How does a nanobody grip a mostly helical surface where hydrophobic side chains lie among lysines, arginine and glutamates? Burying nonpolar surface is favorable, but taking water from a charge is costly unless a partner replaces it. This is the problem posed by the target, a conserved protein from Lactobacillus crispatus.

Target sequence: MYKIVFYQDKNGRREVEEYLKRISSSKQLNDKRVAGKLCYQLELLELLGPQIEYPQARFLRGLKYPIWELRPLPERVFFIAWQKDNFVLLSHYTKDQNKTDIKQLNHAIRLADDWFERFGK

Starting nanobody: QVQLQESGGGLVQAGGSLRLSCAASERSGSITFMGWYRQAPGKEREFVATIFFRIITNYADSVKGRFTISRDNAKNTVYLQMNSLKPEDTAVYYCAAIATRDDDAYEYWGQGTQVTVSS

Structure prediction before any mutation:
């Protein structure tokens, strides 16, 4: 079974974890739907690891790091593999088009840089 | 369809403790999110605690440090341990759950269990 880890910056801020806490306590139906989808996808990630399949997750090719995205539509959550059997959830965003938002992807790459610099590959 | 059954409510003296349970029937989909809400007479239903995934818990400020939410995944049961109870905690406590099916999520509610805290 794989382990889910939340990225935290040097100040201890945890973008994805804070997001999950916010939507899980929201009265908005769309937030509850996203929270439910994401929980299901995280359970699959723990069970299947790299064998998790589209459309639940998608591997992003041609990047500095092996970055994946979870797809609790319309949200996306970027994550990376780290050491043996760990996945680090980096960032999230709402996607209103089919194409990957390059700005959001570059943000995730910068967070991956920071994580590996502080904690090692 | 998911059915939720709360239990464990009752009358307790201030400073006392109660443990609420909510069992979910898995008639469709997986239960991925569970939580507790409460409604005092004349007030709107308010958030108390949630457990998302298996380790992400969230609490209303008014109950932090006194209430603990936990989940037994093998039984699809969520618990709310309520310690240091105050008269202000008197309310009907409702269990809520999110189940996923066919790439969608559905919200379910229990019928509620009364908690009364006497001074």
């Amino acid at each position: 079974m794989y382990k889910i880890v939340f990225y935290q910056d040097k100040n201890g801020r945890r973008e994805v974890e804070e997001y999950l806490k916010r939507i899980s306590s929201s009265k908005q139906l769309n937030d509850k739907r996203v929270a439910g989808k994401l929980c299901y996808q995280l359970e699959l990630l723990e069970l299947l690891g790299p064998q998790i399949e589209y459309p639940q997750a998608r591997f992003l090719r041609g990047l500095k790091y092996p970055i994946w995205e979870l797809r609790p539509l319309p949200e996306r959550v970027f994550f990376i593999a780290w050491q043996k059997d760990n996945f680090v959830l980096l960032s999230h965003y709402t996607k209103d088009q089919n194409k990957t938002d390059i700005k959001q992807l570059n943000h995730a790459i910068r967070l991956a840089d920071d994580w590996f610099e502080r904690f090692g590959k | 369809q998911v059915q939720l059954q709360e239990s464990g409510g009752g009358l307790v003296q201030a400073g006392g403790s109660l443990r609420l349970s909510c069992a979910a029937s898995e008639r469709s989909g997986s239960i991925t999110f569970m939580g507790w809400y409460r409604q005092a007479p004349g007030k709107e239903r308010e958030f108390v605690a949630t457990i998302f995934f298996r380790i992400i818990t969230n609490y209303a400020d008014s109950v932090k440090g006194r209430f603990t939410i936990s989940r037994d995944n093998a039984k699809n049961t969520v618990y709310l341990q309520m310690n240091s109870l105050k008269p202000e905690d008197t309310a009907v406590y409702y269990c809520a759950a999110i189940a996923t099916r066919d790439d969608d999520a559905y919200e379910y509610w229990g019928q509620g269990t009364q908690v009364t805290v006497s001074s």

Every structure and binding outcome here comes from prediction, and none from measurement. Residues are numbered sequentially along each chain, without an antibody numbering scheme. Each round makes one substitution in the parent sequence, the best binder so far, and is judged against it.

## Round 1: F52→K

Problem: In the binder's CDR2 loop, F52 rests against target L20, A35, L38 and C39. What does lysine do here?

Solution: Predicted binding is weaker, and the model cannot place the variant reliably. A charge is probably costly among these largely nonpolar neighbors.

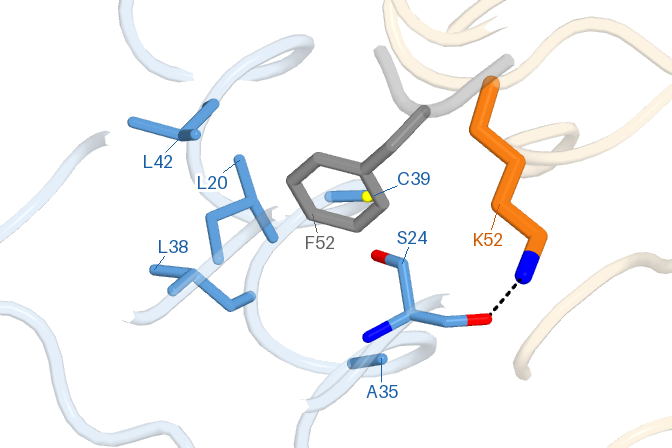
F52→K near target L20, A35, L38 and C39, with the old side chain gray, the new one orange and target residues blue. Throughout, dashed lines are the polar contacts of just the one model drawn; some don't hold up in repeat predictions, and the text doesn't count them.

## Round 2: F53→V

Problem: Next along CDR2, F53 touches target I4, C39, L42, E43 and E46. How does valine compare?

Solution: It underperforms in silico, with no dependable pose. Valine is hydrophobic but likely too short to span the surface that the ring covers.

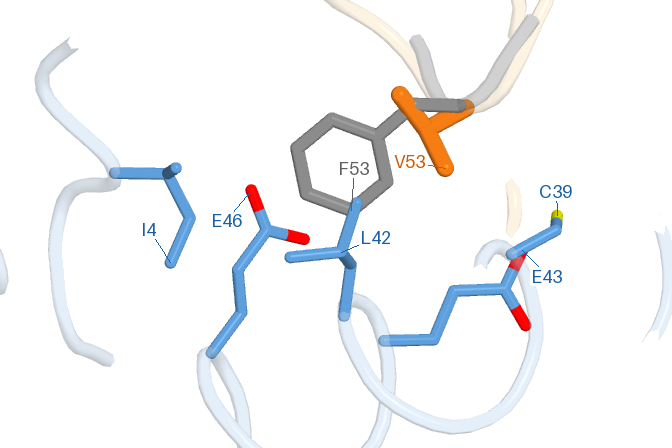
F53→V beside target I4, C39, L42, E43 and E46.

## Round 3: T100→Q

Problem: T100, in the binder's CDR3, lies against target G36. What follows from changing it to glutamine?

Solution: The variant is less likely to bind, by the model, and its contacts are uncertain. Glycine leaves the helix backbone exposed, and a flexible polar amide may pack poorly there.

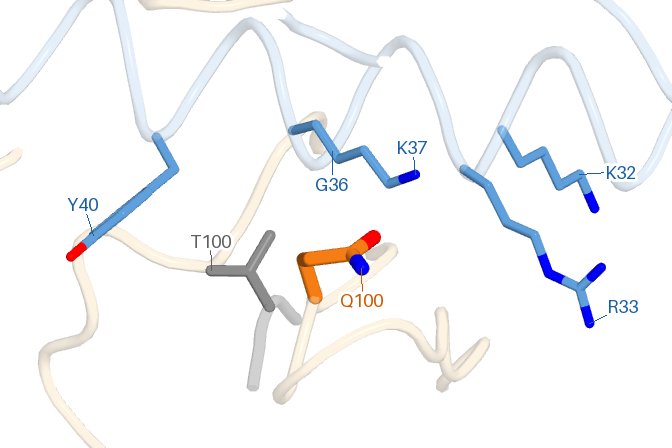
T100→Q with target G36, K37 and Y40.

## Round 4: F53→S

Problem: Binder F53 reaches from target I4 to the helix bearing C39 and L42. What happens with serine?

Solution: Predicted affinity decreases, and no clear binding arrangement emerges. A small hydroxyl side chain presumably replaces little of the ring's nonpolar contact.

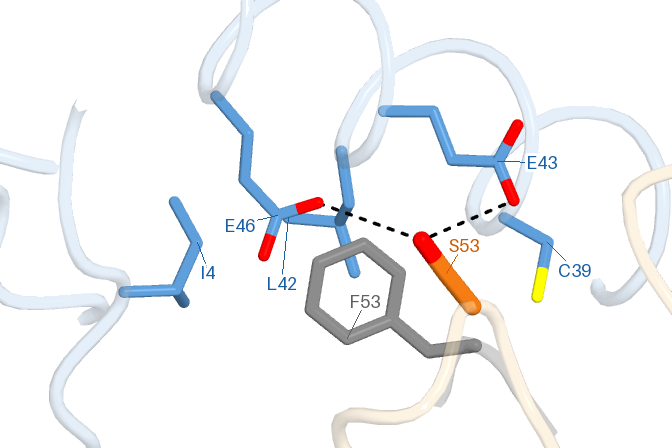
F53→S among target I4, C39, L42 and E43.

## Round 5: T100→W

Problem: How does tryptophan fare in place of binder T100, which contacts target G36?

Solution: It is inferior by the score. The bulky double ring may be hard to fit so near the helix, though there is no trustworthy pose to confirm this.

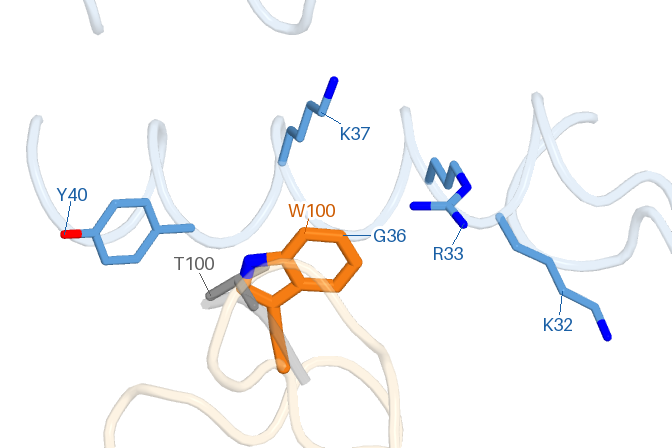
T100→W near target R33, G36, K37 and Y40.

## Round 6: F53→L

Problem: Binder F53 meets target I4, C39 and L42, plus two glutamates. What is the effect of leucine, another sizable hydrophobic residue?

Solution: The variant underperforms in silico, and its placement is unresolved. Hydrophobicity alone seems insufficient, which suggests that the ring's flat shape or reach matters.

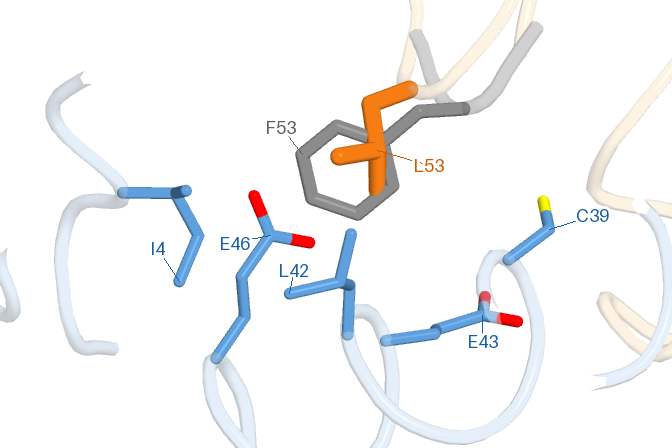
F53→L against target I4, C39, L42, E43 and E46.

## Round 7: N58→I

Problem: N58, in CDR2, forms a hydrogen bond to the backbone of target K21. What does isoleucine change?

Solution: Predicted binding is about the same, so the parent sequence keeps N58. I58 rests against K21 without the hydrogen bond. Elsewhere, binder I98 gains target G36, while binder F33 and I56 lose target S24 and L20, respectively. The gains and losses may roughly cancel.

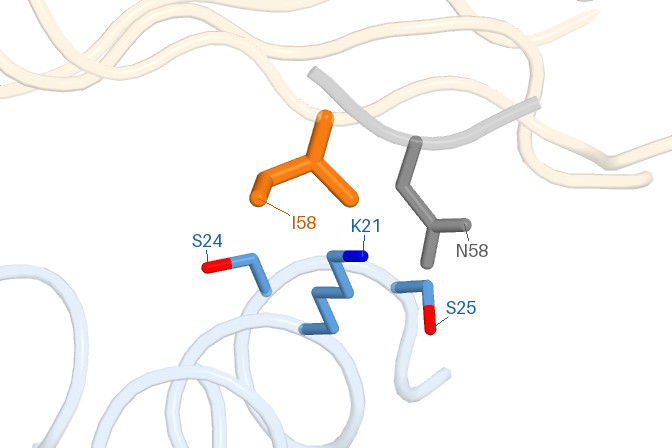
N58→I beside target K21, S24 and S25.

## Round 8: F52→Y

Problem: Binder F52 sits among target L20, A35, L38 and C39. What happens when tyrosine adds a hydroxyl to its ring?

Solution: Predicted affinity decreases, with no convincing pose. The hydroxyl may lack either room or a hydrogen-bond partner in this nonpolar patch.

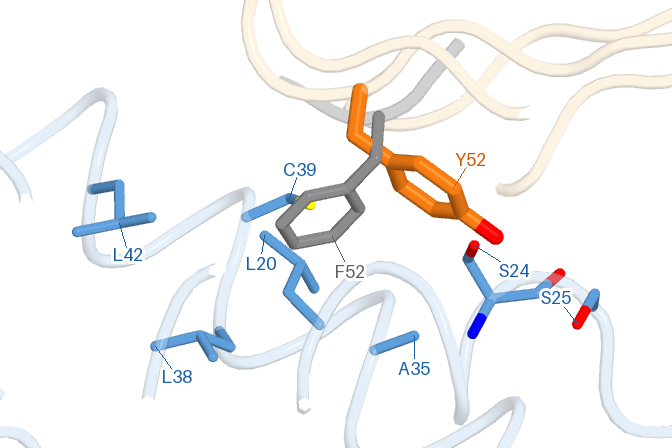
F52→Y with target L20, S24, A35, L38 and C39.

## Round 9: F33→Y

Problem: In CDR1, F33 touches target S24. How does the same added hydroxyl fare here?

Solution: The variant is roughly level by the score and is not carried forward. Its pose is uncertain, so contacts cannot explain the tie.

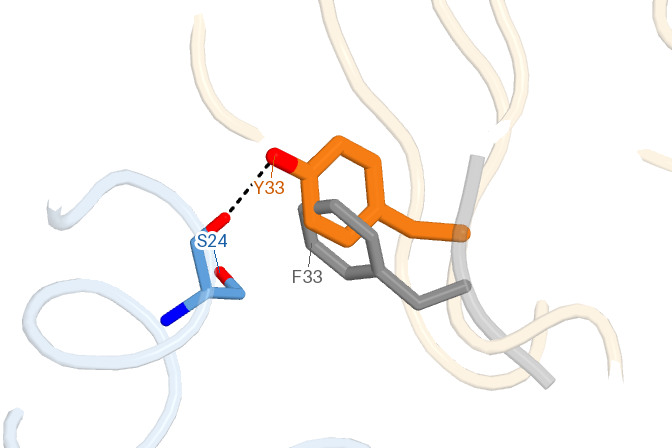
F33→Y next to target S24.

## Round 10: E107→Q

Problem: E107, in CDR3, forms a salt bridge with target K32. What does glutamine do in its place?

Solution: Predicted binding is weaker, and the complex is poorly defined. Glutamine has nearly the shape of glutamate but no charge, so lost attraction to the lysine is the likely cause.

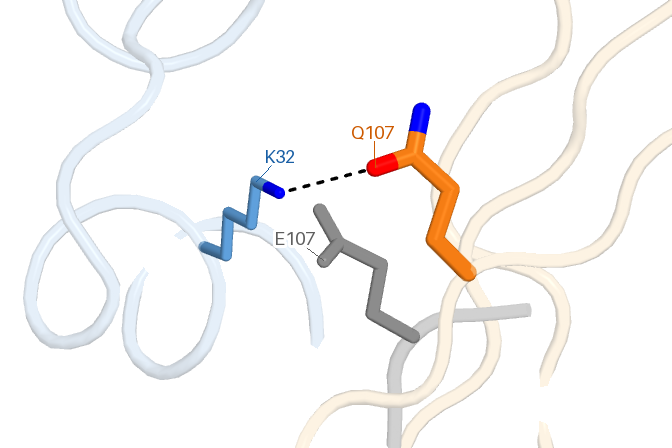
E107→Q beside target K32.

## Round 11: T100→Y

Problem: Binder T100 offers target G36 a small, branched side chain. How does tyrosine compare?

Solution: It performs about equally in silico, and the parent sequence stays. No reliable contacts are available to explain why tyrosine is tolerated when glutamine and tryptophan are not, but size alone cannot be the rule.

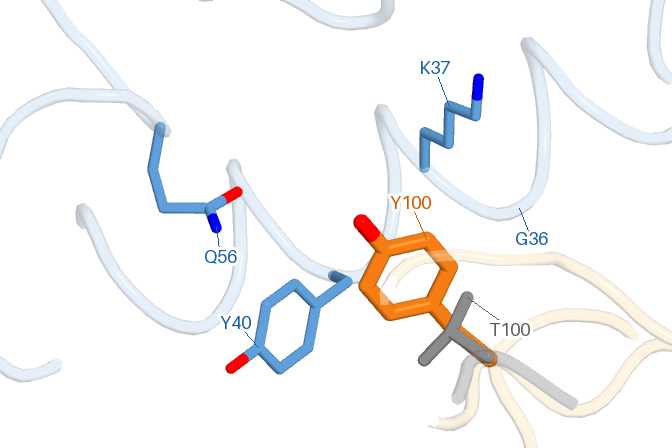
T100→Y near target G36, K37, Y40 and Q56.

## Round 12: F52→W

Problem: What follows when tryptophan replaces binder F52 against target L20, A35, L38 and C39?

Solution: The model rates the variant less likely to bind and settles on no clear pose. Taken with the tyrosine result, this suggests a space that accommodates phenylalanine better than larger aromatics.

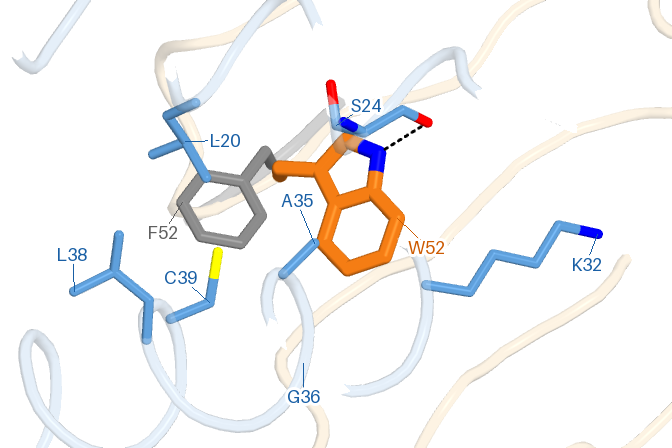
F52→W among target L20, A35, G36, L38 and C39.

## Round 13: T100→V

Problem: Valine swaps the hydroxyl of binder T100, which lies on target G36, for a methyl group. What is the effect?

Solution: The variant outperforms in silico and becomes the parent sequence. V100 contacts target Y40, as does binder S30. Binder I98 gains target G36, and binder A105 makes a backbone hydrogen bond to target R33. Valine probably preserves threonine's compact fit while giving the aromatic ring a nonpolar partner, helping the loop settle.

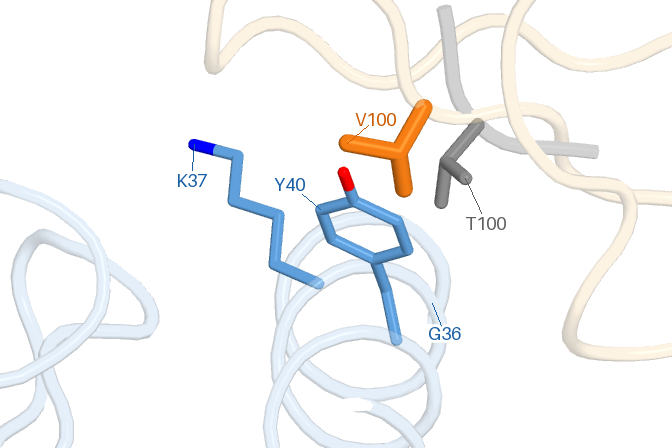
T100→V with target G36, K37 and Y40.

## Round 14: A105→D

Problem: Besides its backbone hydrogen bond, A105 in CDR3 nestles against target R33 and K37. How does aspartate fare beside these positive residues?

Solution: Predicted binding is far weaker, with no credible pose. Opposite charges still need suitable geometry, and aspartate may crowd this close approach and disturb the backbone bond.

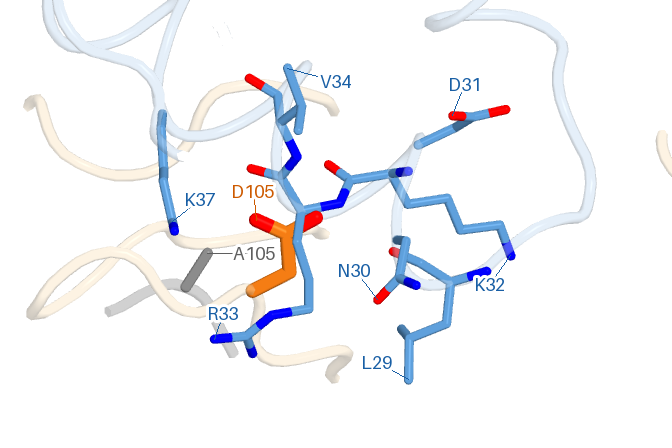
A105→D laid onto the parent's pose, near target K32, R33 and K37.

## Round 15: A105→W

Problem: Aromatic rings can stack against arginine and lysine. What happens when tryptophan replaces binder A105, next to target R33 and K37?

Solution: The variant is far inferior by the score and cannot be placed with confidence. Two chemically different replacements both fare badly, which suggests there is little room beyond alanine's methyl group.

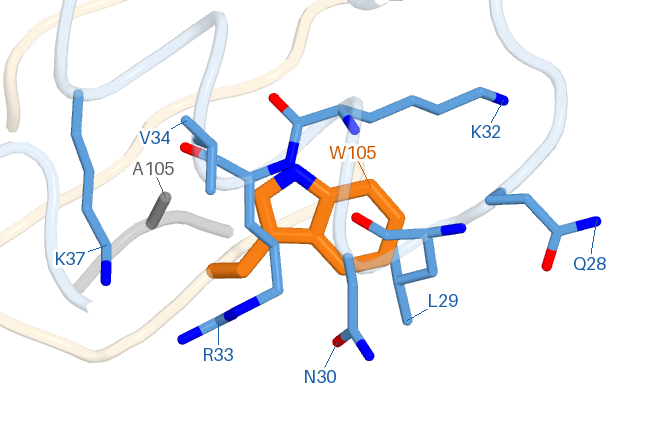
A105→W overlaid on the parent's pose, with target L29, R33 and K37.

## Round 16: F53→R

Problem: Binder F53 contacts the acidic target residues E43 and E46 as well as I4, C39 and L42. What does arginine do here?

Solution: Predicted affinity decreases. R53 forms a salt bridge with E43 but gives up the ring's other contacts, and binder R54 loses its bridge to target E46. Binder F52 also loses target L38, while binder F33 shifts from target S24 to G36. The design appears to trade one ion pair for another while sacrificing nonpolar packing.

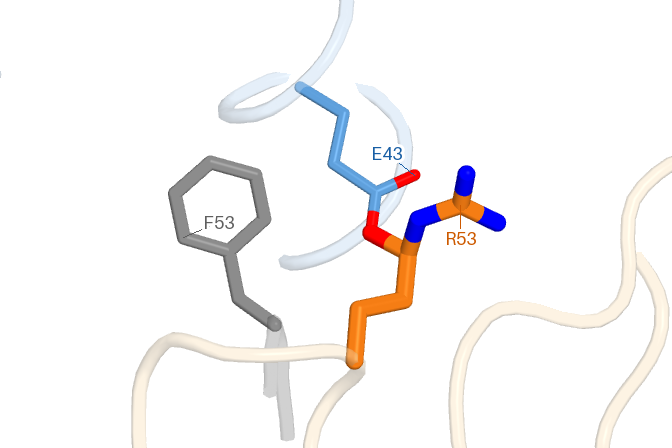
F53→R beside target E43, with the parent laid onto the new pose.

## Round 17: F33→M

Problem: The ring of binder F33 leans on target S24. How does flexible methionine compare?

Solution: Predicted binding is stronger, and M33 joins V100 in the parent sequence. It keeps target S24 and adds A35. Binder E44 gains a salt bridge to target K27, and binder T50 a hydrogen bond to S24. Binder F52 exchanges target A35, L38 and L42 for K21. A slimmer side chain may let the interface reseat, so the benefit need not be local.

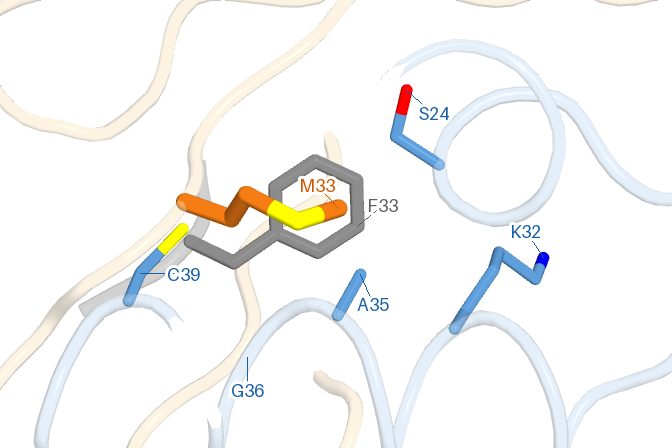
F33→M near target S24, K32 and A35.

## Round 18: V100→N

Problem: Binder V100 now lies against target K37 and Y40. What follows from asparagine, similar in size but polar?

Solution: The variant is far less likely to bind, by the model, and its pose is undetermined. An amide is probably a poor match for the tyrosine ring and the lysine's hydrocarbon stem. V100 stays.

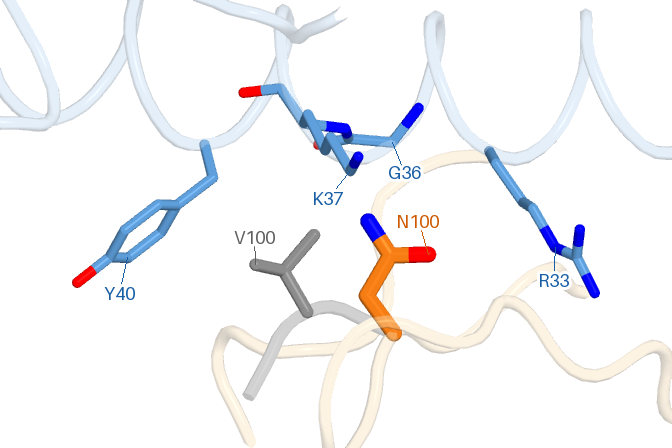
V100→N with target R33, G36, K37 and Y40.

## Round 19: I56→M

Problem: I56, in CDR2, touches target F6 and K21. What does unbranched methionine change?

Solution: Predicted affinity increases greatly, and the substitution is kept. M56 retains both contacts and extends to target E17 and L20, probably because its longer chain follows the surface better. Elsewhere, target C39 gains binder F53 and loses binder T32, the salt bridge from binder E44 disappears, and binder T50 touches target S24 without its hydrogen bond.

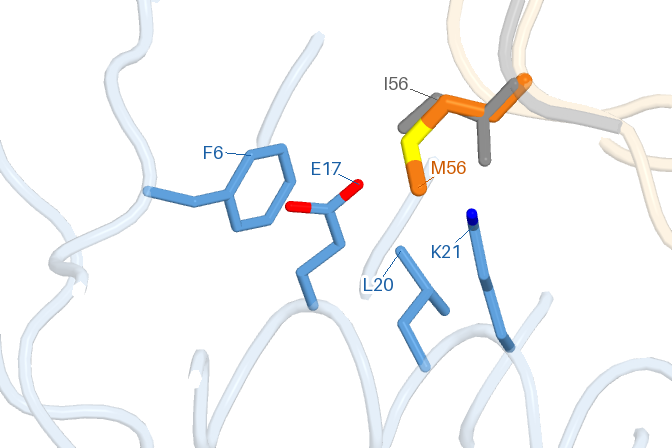
I56→M among target F6, E17, L20 and K21.

## What the target wants

The best design combines T100→V, F33→M and I56→M. It far outperforms the start in silico, and its interface is predicted with confidence.

Final sequence: QVQLQESGGGLVQAGGSLRLSCAASERSGSITMMGWYRQAPGKEREFVATIFFRIMTNYADSVKGRFTISRDNAKNTVYLQMNSLKPEDTAVYYCAAIAVRDDDAYEYWGQGTQVTVSS

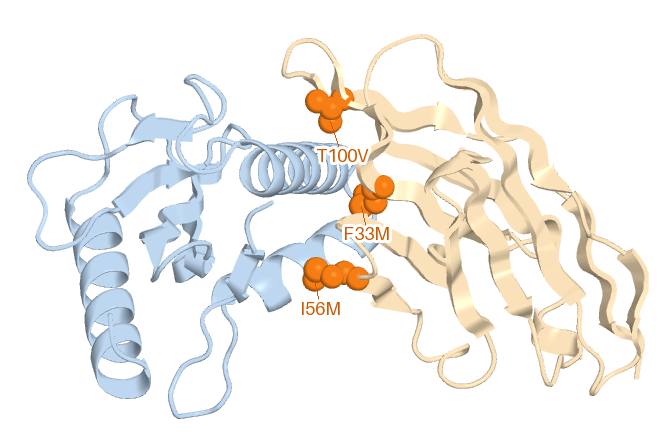
The final complex, with the target pale blue, the binder pale orange and the side chains that differ from the start as orange spheres.

The predictions favor a nonpolar core with carefully matched shapes. In CDR2, phenylalanine is preferred over every alternative tried at two positions: F52, against target L20, K21, S24 and C39, and F53, against target I4 and the helix from C39 to E46. Flexible methionine suits binder position 56, across target F6, E17, L20 and K21, and position 33, by target S24, K32 and A35. In CDR3, small nonpolar residues do best of those tried, with V100 against target K37 and Y40, and A105 close enough for a backbone hydrogen bond to target R33.

Around this core, the modelled interface pairs charges: binder R54 with target E46, binder D104 with target R33, and binder E107 with target K32. Only the last is tested by direct substitution, and there the negative charge is preferred. Binder position 58 is more forgiving, accepting asparagine or isoleucine about equally.

The predictions disfavor lysine or larger rings at binder position 52, loss of the ring at 53, amides or tryptophan at 100, and added bulk or negative charge at 105. They also argue against giving up well-fitted packing merely to place a charge beside its opposite.